# Mutating a minibinder against LolA

The target is the outer membrane lipoprotein carrier protein LolA from Granulicella.

Target sequence: MKKLFTTALALALTSTALHAQAPSPQLTDVLHQLDTASSKFHNVQSDVSYDNYTRVVRDHSIETGTIYVERSGKGQQMGAVFFNSTPDGKPTKSPAKILVYDGSTLQMYSPGTNQDDVFKAGANQAKYESFLTLGSGGSGSDLAKAWTITYDRNEPLSDGTKQVNTAKLILVSKDPGVRDMLTRVTIWVDPQRGISLKQLFEQPNGDSRTTTYSNIRLNEHIDTKPYEISKKAQHIPH

Starting binder sequence: MSKEVEEDFKELLKAADEAYKGIYEEPFAFFFEESPEKKFKKIFKHLKKAGITSEEVLEVMKKNGIEEEVYYLIKEAEKS

Structure prediction before any mutation:
Amino acid sequence: MKKLFTTALALALTSTALHAQAPSPQLTDVLHQLDTASSKFHNVQSDVSYDNYTRVVRDHSIETGTIYVERSGKGQQMGAVFFNSTPDGKPTKSPAKILVYDGSTLQMYSPGTNQDDVFKAGANQAKYESFLTLGSGGSGSDLAKAWTITYDRNEPLSDGTKQVNTAKLILVSKDPGVRDMLTRVTIWVDPQRGISLKQLFEQPNGDSRTTTYSNIRLNEHIDTKPYEISKKAQHIPH
Amino acid sequence: MSKEVEEDFKELLKAADEAYKGIYEEPFAFFFEESPEKKFKKIFKHLKKAGITSEEVLEVMKKNGIEEEVYYLIKEAEKS
Repeated sequence: MKKLFTTALALALTSTALHAQAPSPQLTDVLHQLDTASSKFHNVQSDVSYDNYTRVVRDHSIETGTIYVERSGKGQQMGAVFFNSTPDGKPTKSPAKILVYDGSTLQMYSPGTNQDDVFKAGANQAKYESFLTLGSGGSGSDLAKAWTITYDRNEPLSDGTKQVNTAKLILVSKDPGVRDMLTRVTIWVDPQRGISLKQLFEQPNGDSRTTTYSNIRLNEHIDTKPYEISKKAQHIPH
Repeated sequence: MSKEVEEDFKELLKAADEAYKGIYEEPFAFFFEESPEKKFKKIFKHLKKAGITSEEVLEVMKKNGIEEEVYYLIKEAEKS
């Protein structure tokens, strides 16, 4: 009996290591809150900051701008615009980069070169939309379809106006192709609004991007003029 | 050359190769990666602080079979 008991305990530990762990009660609760928040979501817009870390040189570069995500009848749409900084630390009047996804086509416009790189989503549409929903009105059930999710802790973060008790979730993509580019994603989500205040994207080489959202507005009118790409742009299809 | 400089050059070579190919190999990366050109610039600046000249960078790149993209990338990185 003692020898069989010891063997059974060792096998139980091994079985746990070979199977996905059951979601914690805290994770289940967060995902349910995201389901509820997603049912009310139409759009979100905010200020955004990218902190891009390059491991080999241990150096950061910061990009700041604005972003929106809007639910359409055919999926999610987004726009993001980023600006360089003047010597005074203020954003330039002209954008440095515009990124637009209309539900089928991804565009990256670089005003400095007047080049608009155009990509049809094609077979990648589901991949793009799973990324866009990582804190922009995605349901908890849809998140769990694309990601293996671990609840870490609650963590208070500022949204630019108030402290929010966020849920910190650790995500590993279920798609091997995504895992080859992203080792792990961490999101700090506001479960009541169904949006992220912070995201950490970790790459296999140790590079990372931290994205921070502030001055968040839900379900309000979005002025899309700042995200318009010049009609004189050189459109480069890919 | 030092181990730190060797590691910098390895990542610089990768960034240069990605800058040549990166836009049309994986556009999904736009959502979470800095552009390879900006990464190249950061590493290039780090090498310059270590006393490596632009000519030395060019020679290492040529030895590793990276030719036309390196010249453009070095010129752009020098502007800052």

Every structure and every effect on binding described here is a computer prediction, not a measurement.

## E11Y

E11, in the binder's first helix, rests against target V56. In the prediction, the E11Y variant looks like neither a better nor a worse binder than the starting design, which stays. Tyrosine touches the same valine, so its ring apparently adds little.

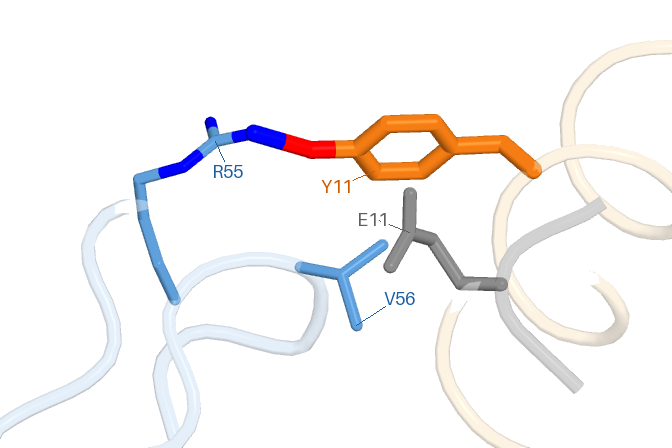
E11Y near target R55 and V56, with the old binder overlaid on the new pose, the old side chain gray, the new one orange and target residues blue. The close-ups each come from a single predicted structure, whose polar contacts are dashed; the description keeps to bonds found in a majority of the models.

## E33A

E33, in the loop after the binder's second helix, lies against target Q203 and makes a backbone hydrogen bond to target R209. The predicted effect of E33A on affinity is strongly beneficial, making this the best design so far. Alanine gives up Q203 but keeps the backbone bond. The contacts don't explain so large a gain, though shedding bulk or charge may help the loop settle.

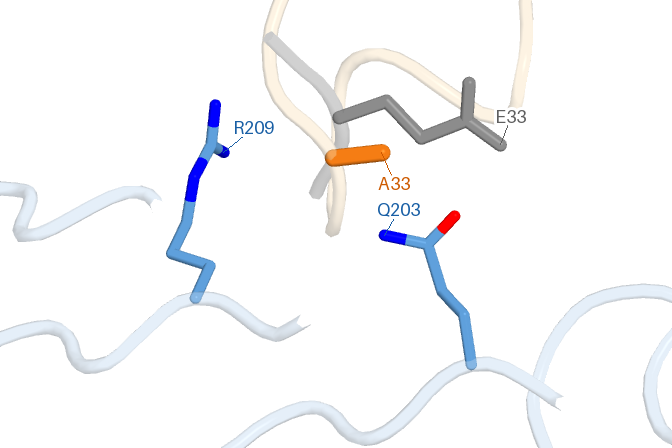
E33A with target Q203 and R209.

## H46F

H46, in the binder's third helix, leans on target V57. Where H46F is made, predicted affinity drops sharply, so histidine stays. Phenylalanine still meets V57, which suggests that histidine's polarity or smaller size matters here.

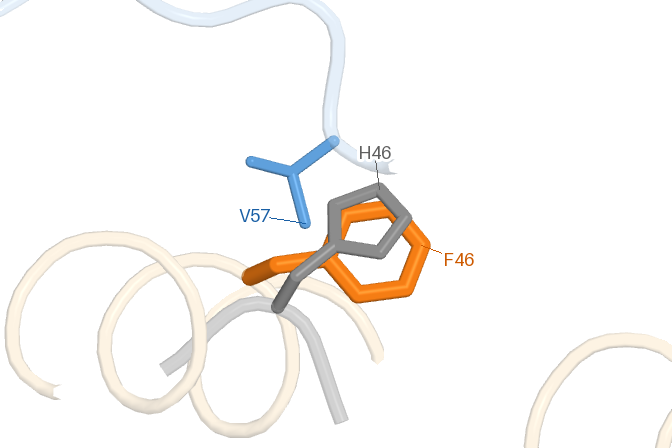
H46F beside target V57.

## E11N

With E33A in place, binder E11 touches target V56, hydrogen-bonds to target N205 and sits near the like-charged target D207. The E11N variant looks like a worse binder in the model than the best design so far, and is dropped. Asparagine keeps only the V56 contact, perhaps because it is too short to reach N205.

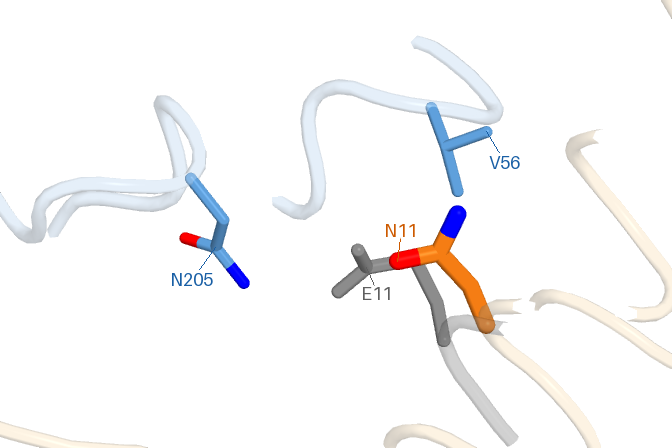
E11N with target V56 and N205.

## I43D

I43, in the binder's third helix, nestles against target T54, V56 and V57. The expected effect of I43D on affinity is strongly detrimental, and isoleucine stays. Aspartate only grazes T54 and V56. A short, charged side chain probably makes a poor cover for this largely nonpolar patch.

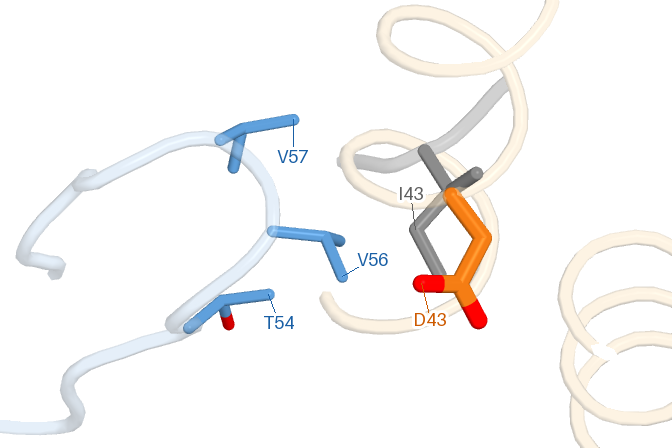
I43D with target T54, V56 and V57.

## A15K

A15, in the binder's first helix, has no consistent contact with the target. Where A15K is made, computed affinity slips, so alanine stays. Lysine finds no steady partner either, but nearby binder E11 loses target V56 and N205, so the cost may be indirect.

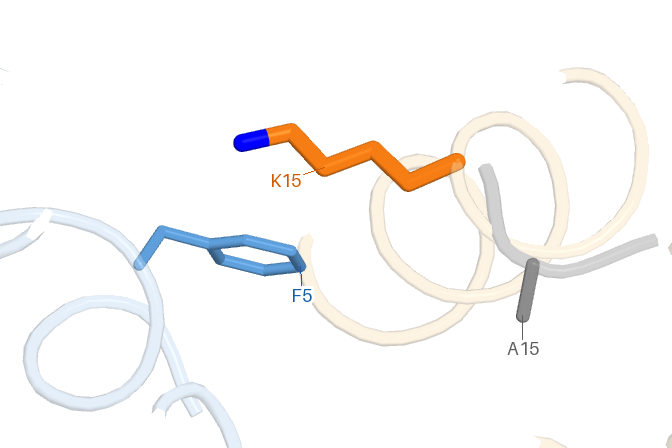
A15K with target F5, the old binder overlaid on the new pose.

## F32E

F32, in the binder's second helix, sits among target F131, M181, L182, F201 and Q203. The F32E variant is predicted to be a far worse binder than the best design so far, and is discarded. It cannot be placed reliably on the target, so there are no new contacts to read. Burying a charge among such oily side chains is the likely problem.

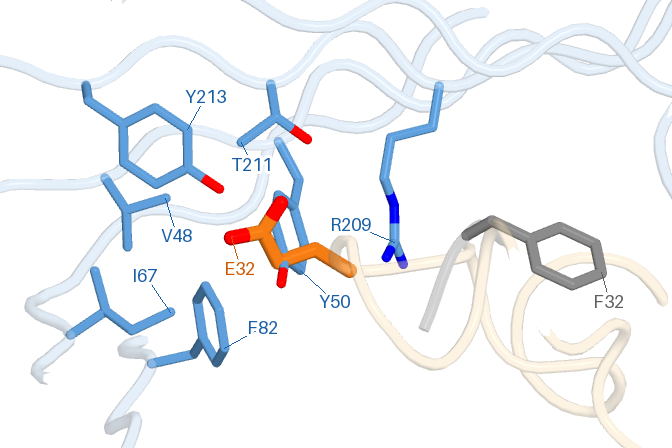
The F32E variant overlaid on the earlier design's pose, with target residues including Y50, F82, R209 and Y213.

## E7L+E26Y+A33Y

In the binder, first-helix E7 brushes target V56, loop residue E26 hydrogen-bonds to target N124 and Y128, and A33 has its backbone bond to target R209. The modelled effect of E7L+E26Y+A33Y on affinity is detrimental, and none is kept.

L7 still only brushes V56, while Y26 trades the hydrogen bonds for contact with target F131 and M181. Y33 keeps its backbone bond, touches target M181, L182 and Q203, and hydrogen-bonds to M181's backbone. New contacts do not guarantee improvement, and no single mutation can be blamed.

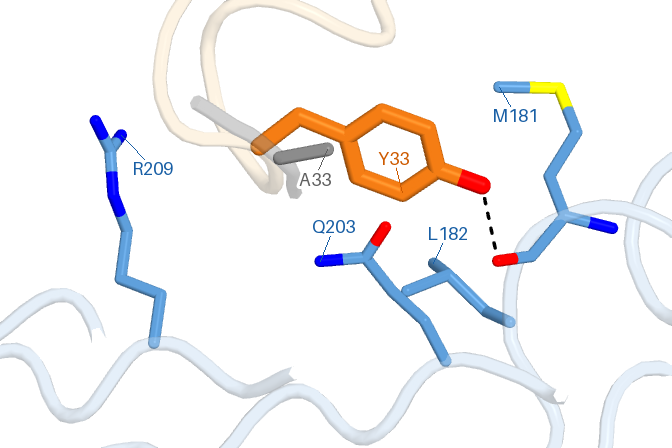
A33Y with target M181, L182, Q203 and R209.

## F28E

F28, in the binder's second helix, presses against target K127, Y128, V178 and M181. Where F28E is made, predicted affinity is preserved, and the best design so far stands. Glutamate loses V178 but keeps the others and forms a salt bridge with K127, which may offset the missing ring.

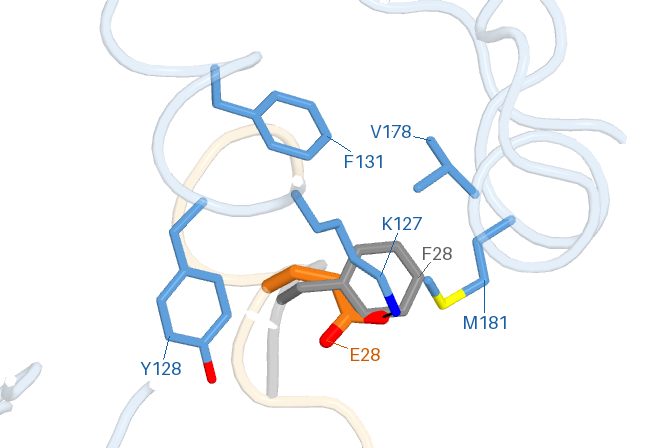
F28E with target K127, Y128, F131, V178 and M181.

## E26Q+F32L+I43F

Binder E26 bonds to target N124 and Y128, F32 sits in the hydrophobic cluster around target F131, and I43 covers target T54, V56 and V57. The E26Q+F32L+I43F variant looks like a far worse binder in the prediction, and is set aside.

Q26 just skims Y128, L32 stays in the cluster but loses target Q203, and F43 retains only V57. Poorer shape matching or the lost hydrogen bonds could be responsible, but the effects cannot be separated.

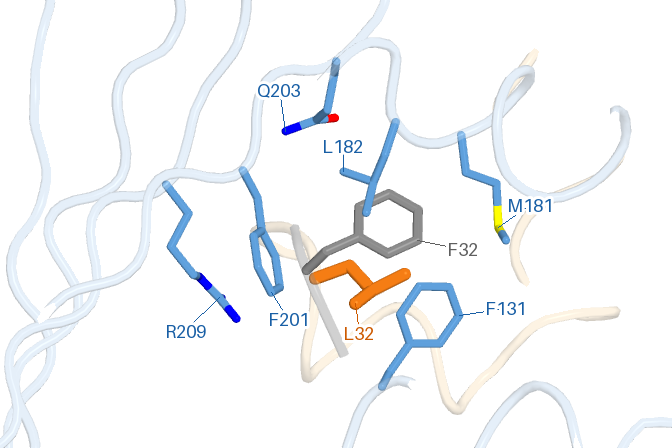
F32L with target F131, M181, L182, F201, Q203 and R209.

## E7Y

Binder E7 makes only glancing contact with target V56. The computed effect of E7Y on affinity is detrimental, so glutamate stays. Tyrosine reaches target V57, but binder E11 loses its hydrogen bond to target N205, possibly a poor trade.

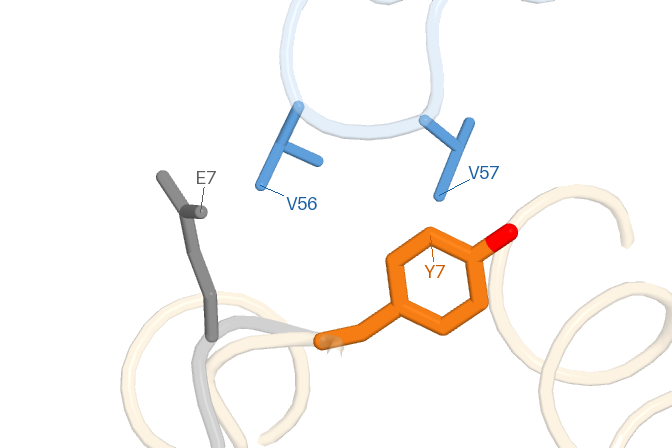
E7Y with target V56 and V57, the old binder overlaid on the new pose.

## D8M

D8, in the binder's first helix, hardly reaches target V56 and V57. Where D8M is made, predicted affinity climbs, and the mutation joins E33A in the best design so far. Methionine settles against V57, and binder H46 gains a hydrogen bond to target D59. A longer, nonpolar side chain plausibly suits the valine better than a carboxylate does.

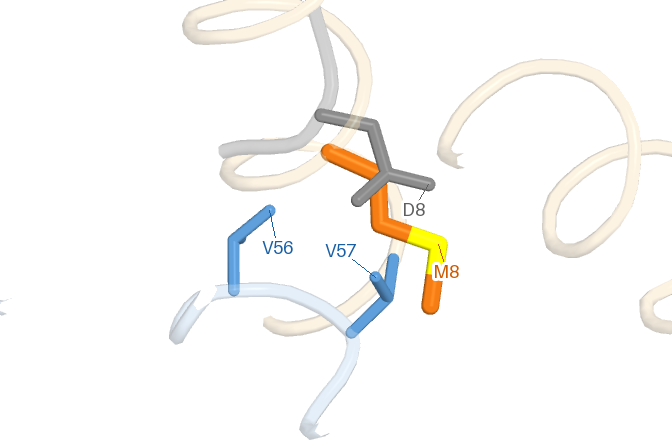
D8M with target V56 and V57.

## E26K+S35D+E67P

These positions all lie in binder loops. E26 now only grazes target M181, while S35 and E67 have no lasting target contact. The E26K+S35D+E67P variant looks like a better binder in the model, and all three mutations carry forward.

K26 lies against M181, D35 lightly touches target K97, and P67 still has no steady partner. Lysine's hydrocarbon stem, attraction to K97 or a stiffer loop might each help, but none can be credited alone.

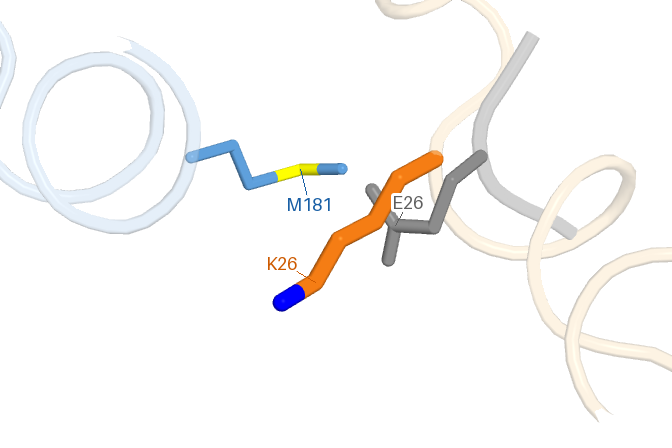
E26K beside target M181.

## E11D+F31H+H46R

Binder E11 contacts target V56 and N205, second-helix F31 nestles among target M78, Y128 and F131, and H46 engages target V57 and D59. The predicted effect of E11D+F31H+H46R on affinity is detrimental, and the set is dropped.

D11 loses the N205 bond while staying near negative target D207. H31 loses M78 and Y128, gaining target L132 and a backbone bond to target R209. R46 exchanges D59 for a bond to V57's backbone and approaches positive target R58. Any of these changes could contribute.

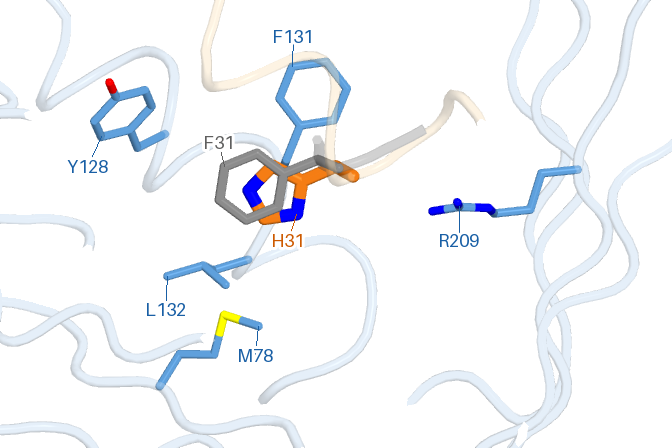
F31H with target M78, Y128, F131, L132 and R209.

## E34L

Binder loop residue E34 touches target N52 and hydrogen-bonds to target S61. Where E34L is made, modelled affinity falls steeply, so glutamate stays. Leucine instead meets target M181 and Q203, suggesting that the loop rearranges without its polar anchor.

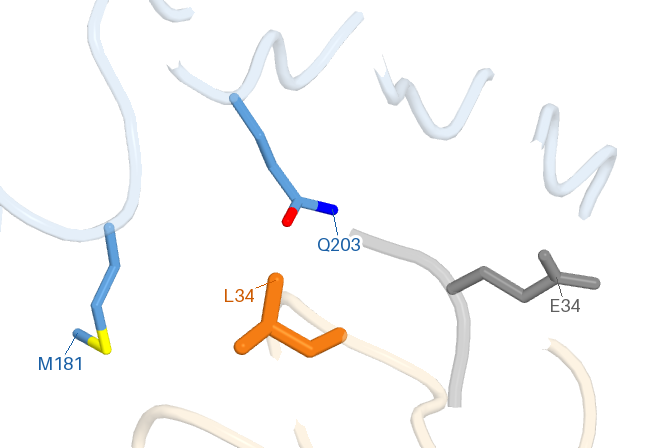
E34L with target M181 and Q203, the old binder overlaid on the new pose.

## What LolA wants from a binder

The best design overall carries D8M+E26K+E33A+S35D+E67P and is predicted, with a confidently modelled interface, to bind far better than the start.

Final binder sequence: MSKEVEEMFKELLKAADEAYKGIYEKPFAFFFAEDPEKKFKKIFKHLKKAGITSEEVLEVMKKNGIPEEVYYLIKEAEKS

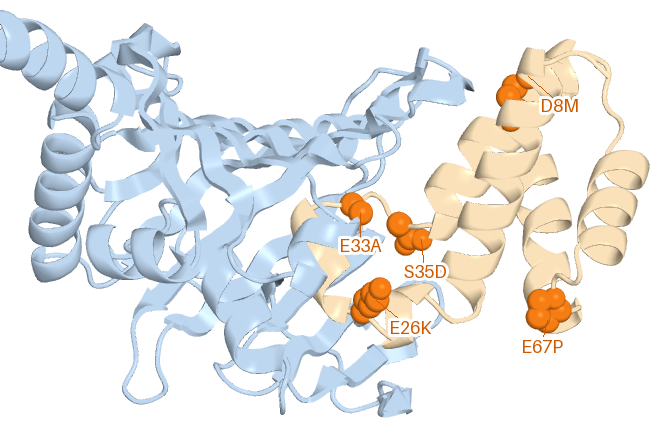
The final complex, with the target pale blue, the binder pale orange and side chains that differ from the start as orange spheres.

The predictions favor a hydrophobic second helix, with binder F30 against target L106 and M108, F31 against target M78, Y128 and F131, and F32 in the cluster around target F131, M181 and F201. Avoid glutamate at binder position 32, although position 28 tolerates it beside target K127.

A second patch, around target V56 and V57, favors nonpolar partners such as binder M8 and I43, and aspartate at 43 is strongly disfavored.

Around these patches, the predictions favor small alanines at binder positions 15 and 33, and polar side chains with specific partners: binder E11 with target N205, E34 with target S61, and H46 with target D59. Binder K38, K39 and K45 add salt bridges, though their importance is untested. Avoid swapping the polar anchors at 34 and 46 for hydrophobic residues, and don't expect a tyrosine at 7 or 11 to help simply because it can touch the target.